Target, a post-transcriptional regulator from Pullulanibacillus: MHTMDKPIVHGEWDKRLQDLKPFIESKLQEFRLLGLTHIKEKELWAFIKEKMEKEGKKQKKQEWHLYEVVGHIMSVSVNDYMNKIRLEMFQGEDLLTMTQELL

Starting binder, a 63-residue minibinder: MVSSEKEFLEELKEKAIRHFWRLFRRVSRRVEDEDEEKLKNVRKLIKQFKKIIEALERLIRDA

Computed backbone of the complex, before any changes:
């Protein structure tokens, strides 16, 4: 039995990172070619894990097959990531605005 | 279901091929703008696509 057949416990995706590297690196290059030239692998992988965390909670999923994780990596888009960044920027701007109003 | 994993991976491979061609057209747009940096990016894209297809084919074989 190959270790690649063993399910991944929810939240422990980093234990199979070596098997996932080609897919993560490919997505990273895609993001850089599409304009996110300074994105780091850690930032991209954290974003993908965050999406899987939410999906697993909704489905009460405790174990993941490797092919499922590969599917999630390959399906993430630059638009998904940019929407996260835009939301974080809006939240930061709100805080700055509130601080200026208090002064 | 053994056939569902292999079927999932085959579909994922087909989607990756279609996605590659869409991305390749975007990166290669404006043929008259063939600077050295654009050519390097195209070569990187092709290299990574080959790696992805090889990785997916390995998973399909083992499924």

The site was a mostly helical face of the target. The binder's first helix lay against target Tyr67, Val70, Gly71 and Met74, and farther along reached Glu30 and Leu34. Its second helix ran past target Leu33, Gln29, Ser26 and Phe23. All structures and binding effects here are computed predictions, and none was measured in a lab. Each step mutated the parent sequence, meaning the best design up to that point.

The first step, Asn41→Lys on the binder's second helix, lowered computed binding. Both side chains rested against target Leu33, so the added length and charge brought no new partner, though the contacts did not explain the loss. The parent sequence stayed.

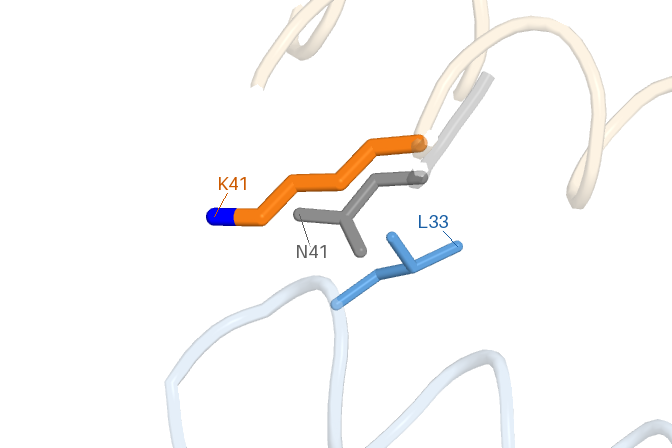
Asn41→Lys beside target Leu33, with the old side chain in gray, the new one in orange and the target in blue. Only one of the repeated predictions is pictured each time, with dashes for its possible hydrogen bonds; the description keeps to bonds found in a majority of the models.

With Glu5→Met, Arg26→Pro and Asn41→Leu, computed binding fell steeply. Binder Glu5 had touched target Tyr67, Arg26 had grazed Leu34 and Asn41 had met Leu33, but the variant could not be placed reliably and was dropped. Proline breaks helical hydrogen bonding, making it a plausible but unproven culprit in the first helix.

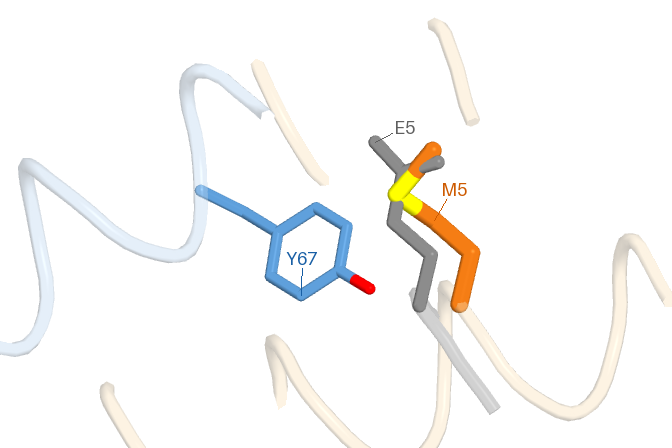
Glu5→Met near target Tyr67, with the variant laid onto the parent's pose.

Next came Leu12→His, Ala55→Glu and Leu56→Ile, and computed binding went far down. Binder Leu12 had covered target Val70, Gly71 and Met74, while Ala55 and Leu56 met Phe23, with Leu56 also reaching Met74. This variant, also discarded, had no dependable binding position. Putting polar groups against such a greasy surface may have been costly.

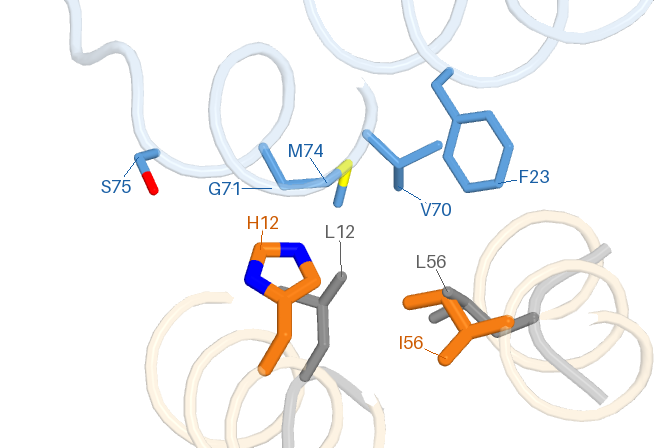
Leu12→His and Leu56→Ile with target Phe23, Val70, Gly71, Met74 and Ser75.

Glu5→Leu, Lys44→Ser and Arg58→Lys sent computed binding sharply down. In the parent sequence, which was retained, Glu5 touched target Tyr67, Lys44 lay along Gln29 and Arg58 had no consistent partner. The new complex was too uncertain to show what had gone wrong.

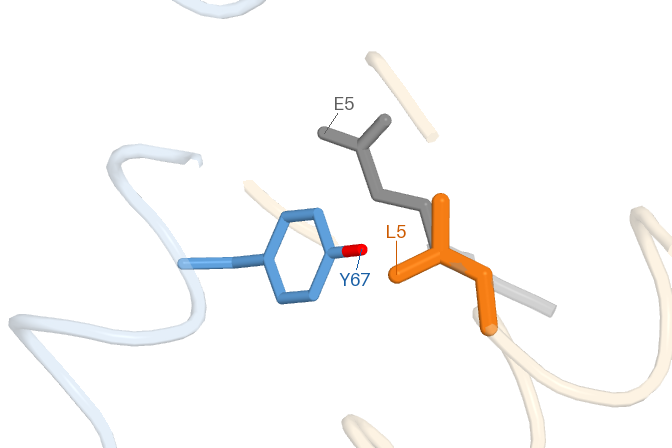
Glu5→Leu beside target Tyr67.

Ile52→Val, on its own, raised computed binding and gave a new parent sequence. The binder's isoleucine had touched target Phe23 and Ser26, whereas valine, one carbon smaller, touched only Phe23. A compact hydrophobic group may have let the second helix settle more comfortably, even at the price of a contact.

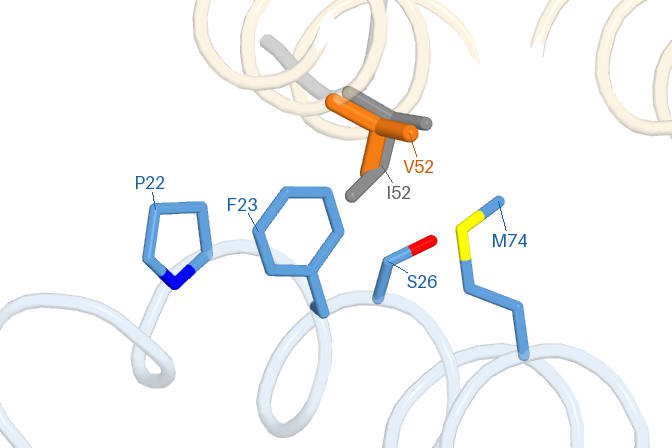
Ile52→Val among target Pro22, Phe23, Ser26 and Met74.

Computed binding went down with Leu23→Gln, Asn41→Tyr and Val52→Leu, so these were left behind. Binder position 23 traded target Glu30 and Leu34 for Leu33, which position 41 also continued to touch. Leu52 reached Ser26 and Met74 as well as Phe23, but binder Leu12 lost Val70. The larger residue at 52 might have nudged the helices out of place, although the other mutations could also have been responsible.

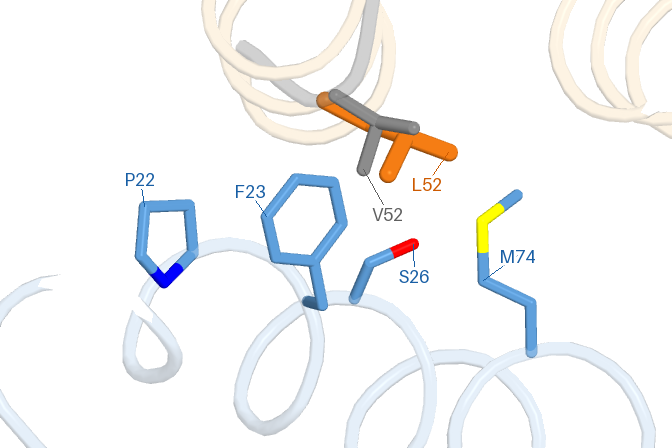
Val52→Leu among target Pro22, Phe23, Ser26 and Met74.

The step combining Glu5→Asp, Leu12→Ser and Leu23→Arg produced a large drop in computed binding. No trustworthy complex emerged, and the parent sequence stood. Aspartate preserved the negative charge that had sat near the target's own Asp5. Probably more important, the first helix lost the leucine covering target Val70, Gly71 and Met74 and the one meeting Glu30 and Leu34.

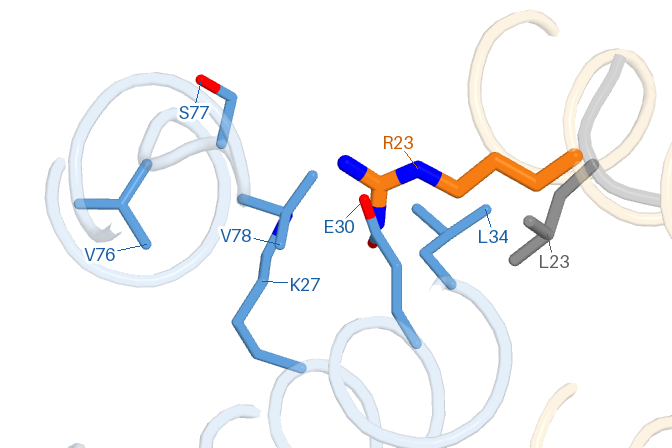
Leu23→Arg, laid onto the parent's pose, with nearby target residues including Lys27, Glu30 and Leu34.

Phe8→Glu, Glu14→Arg and Gln48→His moved computed binding up, and all were carried forward. Binder Glu8 kept the phenylalanine's contact with target Tyr67 but gave up Gly71. Position 14 had no regular partner either way, and His48 met Glu25, Ser26 and Gln29 just as glutamine had. Elsewhere, binder Leu12 gained Tyr67, Leu59 gained Leu66 and Leu56 lost Met74. That suggested a small resettling of the binder, which could not be credited to any one mutation.

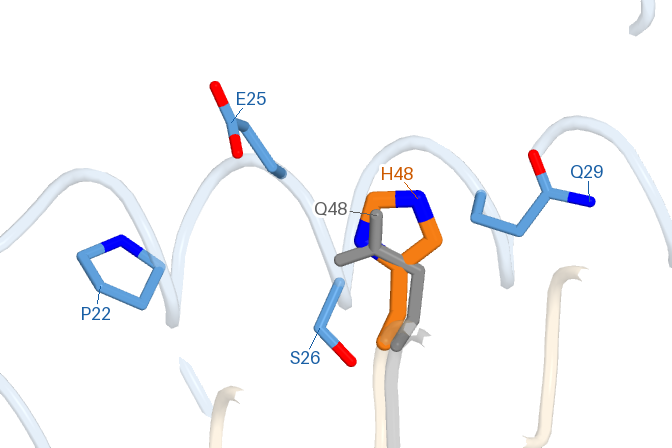
Gln48→His with target Pro22, Glu25, Ser26 and Gln29.

After Glu8→Asp alone, computed binding plunged. The binder's aspartate still touched target Tyr67 and even added a hydrogen bond to it, so the contacts did not account for the result. Aspartate is less suited to helices than glutamate and holds its charge closer to the backbone, either of which could have mattered. Glu8 was kept.

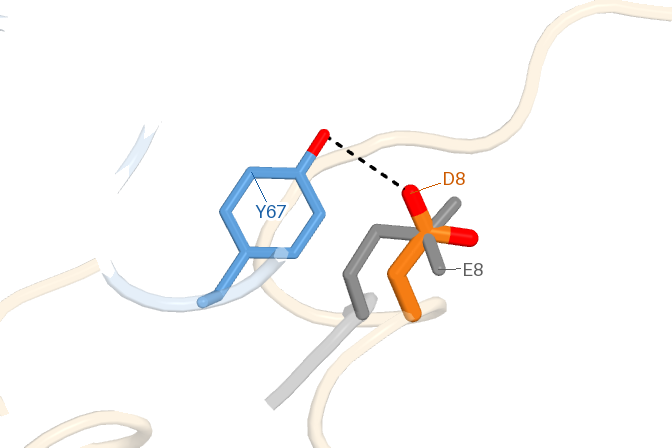
Glu8→Asp beside target Tyr67.

For Glu8→Tyr, Leu9→His and Asp62→Glu, computed binding was much lower, and the parent sequence was unchanged. Binder Glu8 and Leu9 had both touched target Tyr67, and Asp62 had touched Met4, but the variant's placement was unreliable. Losing the hydrophobic side chain at position 9 was one possible cause.

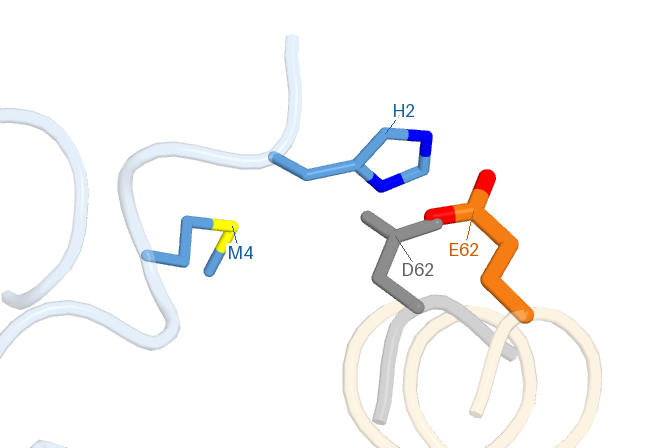
Asp62→Glu near target His2 and Met4.

Lys44→Ser, Leu59→Phe and Asp62→Glu lifted computed binding, and this became the parent sequence. Binder Phe59 kept the leucine's contacts with target Met4, Phe23 and Leu66 and extended to Asp19. Glu62 stayed against Met4, the short Ser44 only brushed Gln29, and Leu12 lost Gly71. A broad ring filling that mostly hydrophobic corner was a reasonable explanation, though it was not tested alone. Ser44 and Glu62 had each appeared in a rejected step, so neither was harmful in every setting.

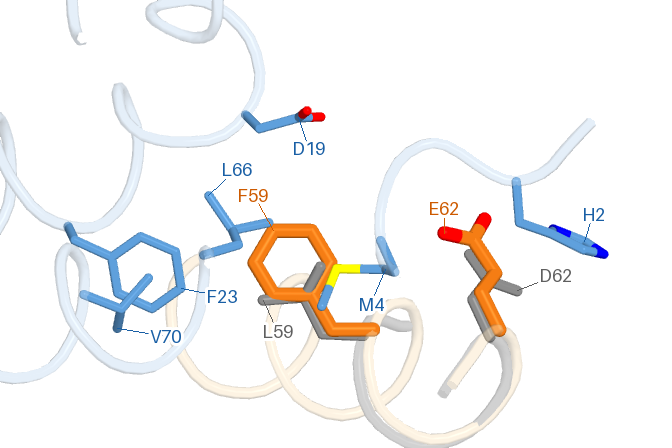
Leu59→Phe and Asp62→Glu with target His2, Met4, Asp19, Phe23, Leu66 and Val70.

Glu5→Ala, Phe49→Trp and Ala55→Val left computed binding about level, and were not adopted. Binder Ala5 still touched target Tyr67 while removing the like charge near Asp5. Trp49 only skimmed Ser26, as phenylalanine had, and Val55 met the same Pro22 and Phe23 as alanine. Either these positions were tolerant or their effects cancelled.

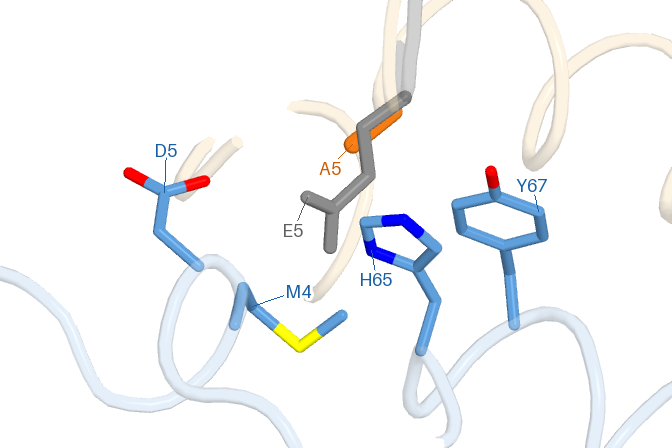
Glu5→Ala with target Met4, Asp5, His65 and Tyr67.

Computed binding rose with Leu9→Phe, Lys15→Arg and Asn41→Lys, all of which entered the parent sequence. Binder Phe9 added target Leu66 to the leucine's Met4 and Tyr67, and Arg15 reached Met74 where lysine had found no lasting partner. Lys41 remained on Leu33, and Ser44 now formed a hydrogen bond with Gln29. Since Asn41→Lys had lowered computed binding on its own, the wider coverage from positions 9 and 15 seemed the likelier source of the gain, though the background had also changed.

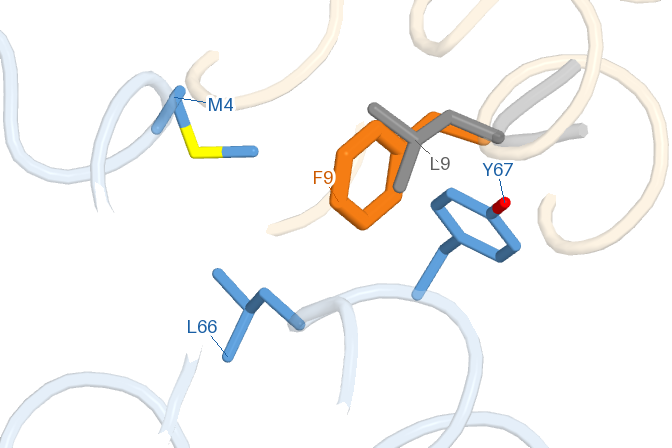
Leu9→Phe against target Met4, Leu66 and Tyr67.

Phe9→Gln, Val52→Lys and Glu62→Thr drove computed binding far down and were rejected. The model no longer located the binder with any certainty. The step had removed the binder's ring from target Met4, Leu66 and Tyr67, put a long charged residue where valine met Phe23, and shortened another neighbor of Met4. Burying polar groups at both hydrophobic spots was probably unfavorable.

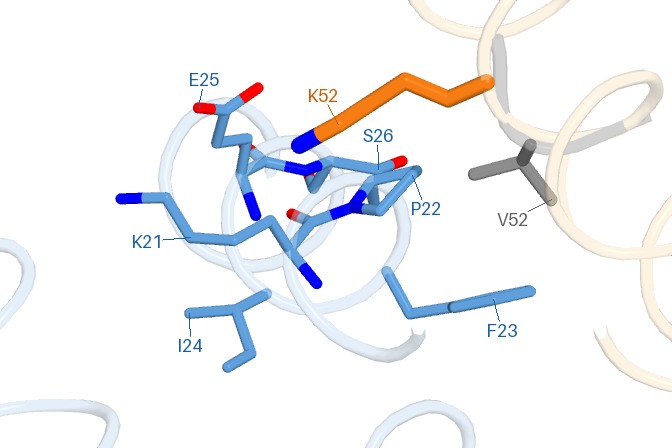
Val52→Lys, laid onto the parent's pose, with target Lys21 through Ser26, including Phe23.

Glu8→Tyr, this time alone, made no real difference to computed binding, so glutamate stayed. Either binder side chain touched just target Tyr67. Position 8 thus accepted a ring or a longer acid, and tyrosine looked a less likely cause of the earlier drop in which it had accompanied Leu9→His.

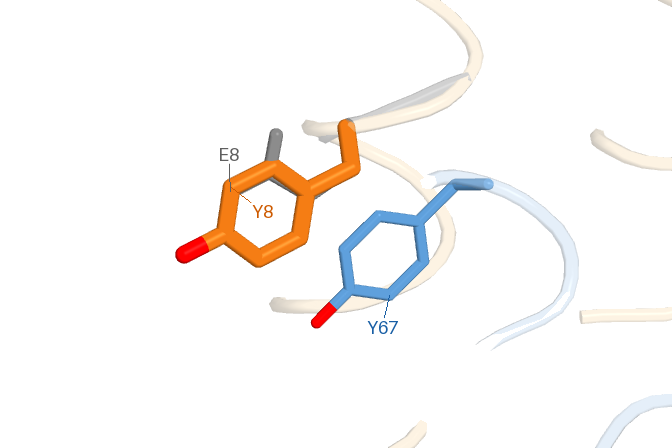
Glu8→Tyr beside target Tyr67.

With Phe9→His, Leu12→Phe and Phe59→Gln, computed binding dropped heavily. The variant had no credible docked position and was set aside. Binder Phe9 and Phe59 had shared target Met4 and Leu66, and both were replaced by more polar residues. Phenylalanine may also have been too bulky where Leu12 had fitted against Tyr67, Val70 and Met74.

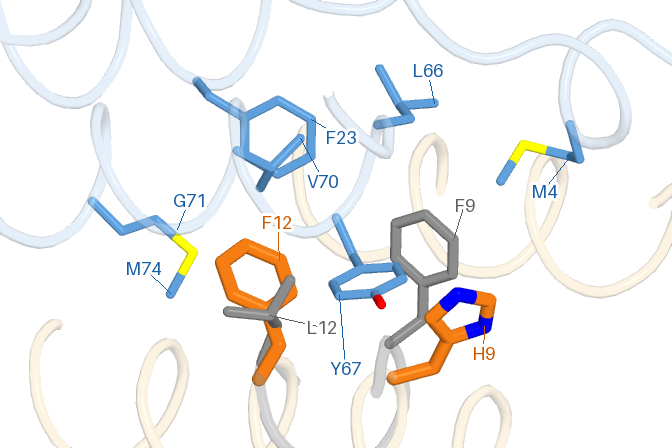
Leu12→Phe and Phe9→His, laid onto the parent's pose, with target residues including Met4, Leu66, Tyr67, Val70 and Met74.

The best design overall came from the Leu9→Phe, Lys15→Arg and Asn41→Lys step. It also carried Phe8→Glu, Glu14→Arg, Lys44→Ser, Gln48→His, Ile52→Val, Leu59→Phe and Asp62→Glu. Its computed binding was far above the starting binder's, and its interface was predicted with confidence.

Final binder: MVSSEKEEFEELKRRAIRHFWRLFRRVSRRVEDEDEEKLKKVRSLIKHFKKVIEALERFIREA

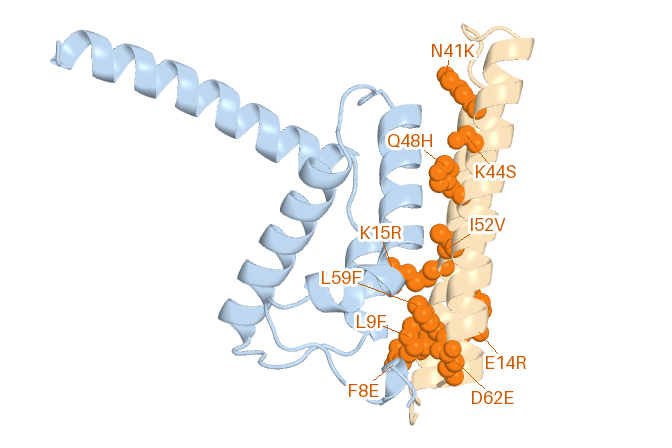
The final complex, with the target in pale blue, the binder in pale orange and the side chains that differ from the start as orange spheres.

For this target, the predictions favored hydrophobic coverage of Met4, Phe23, Leu66, Tyr67, Val70 and Met74. On the binder, that meant phenylalanines at 9 and 59, leucine at 12, and Val52, Ala55 and Leu56 around target Phe23. The preference for valine over isoleucine at 52 had the most direct support, while the phenylalanines arrived with other mutations. Binder Arg15 added contact with Met74, and Leu23 and Leu45 covered target Leu34 and Leu33.

Polar side chains suited the margins. In the final model, binder His19 hydrogen-bonded to target Glu30 and Ser44 to Gln29, His48 lay by Glu25, Ser26 and Gln29, and Arg58 formed a salt bridge with Asp19. The predictions argued against aspartate at binder position 8 and, less directly, against proline in the first helix and polar replacements at 9, 12, 23, 52, 55 or 59. They favored a close hydrophobic fit, and an extra contact or hydrogen bond did not by itself mean stronger computed binding.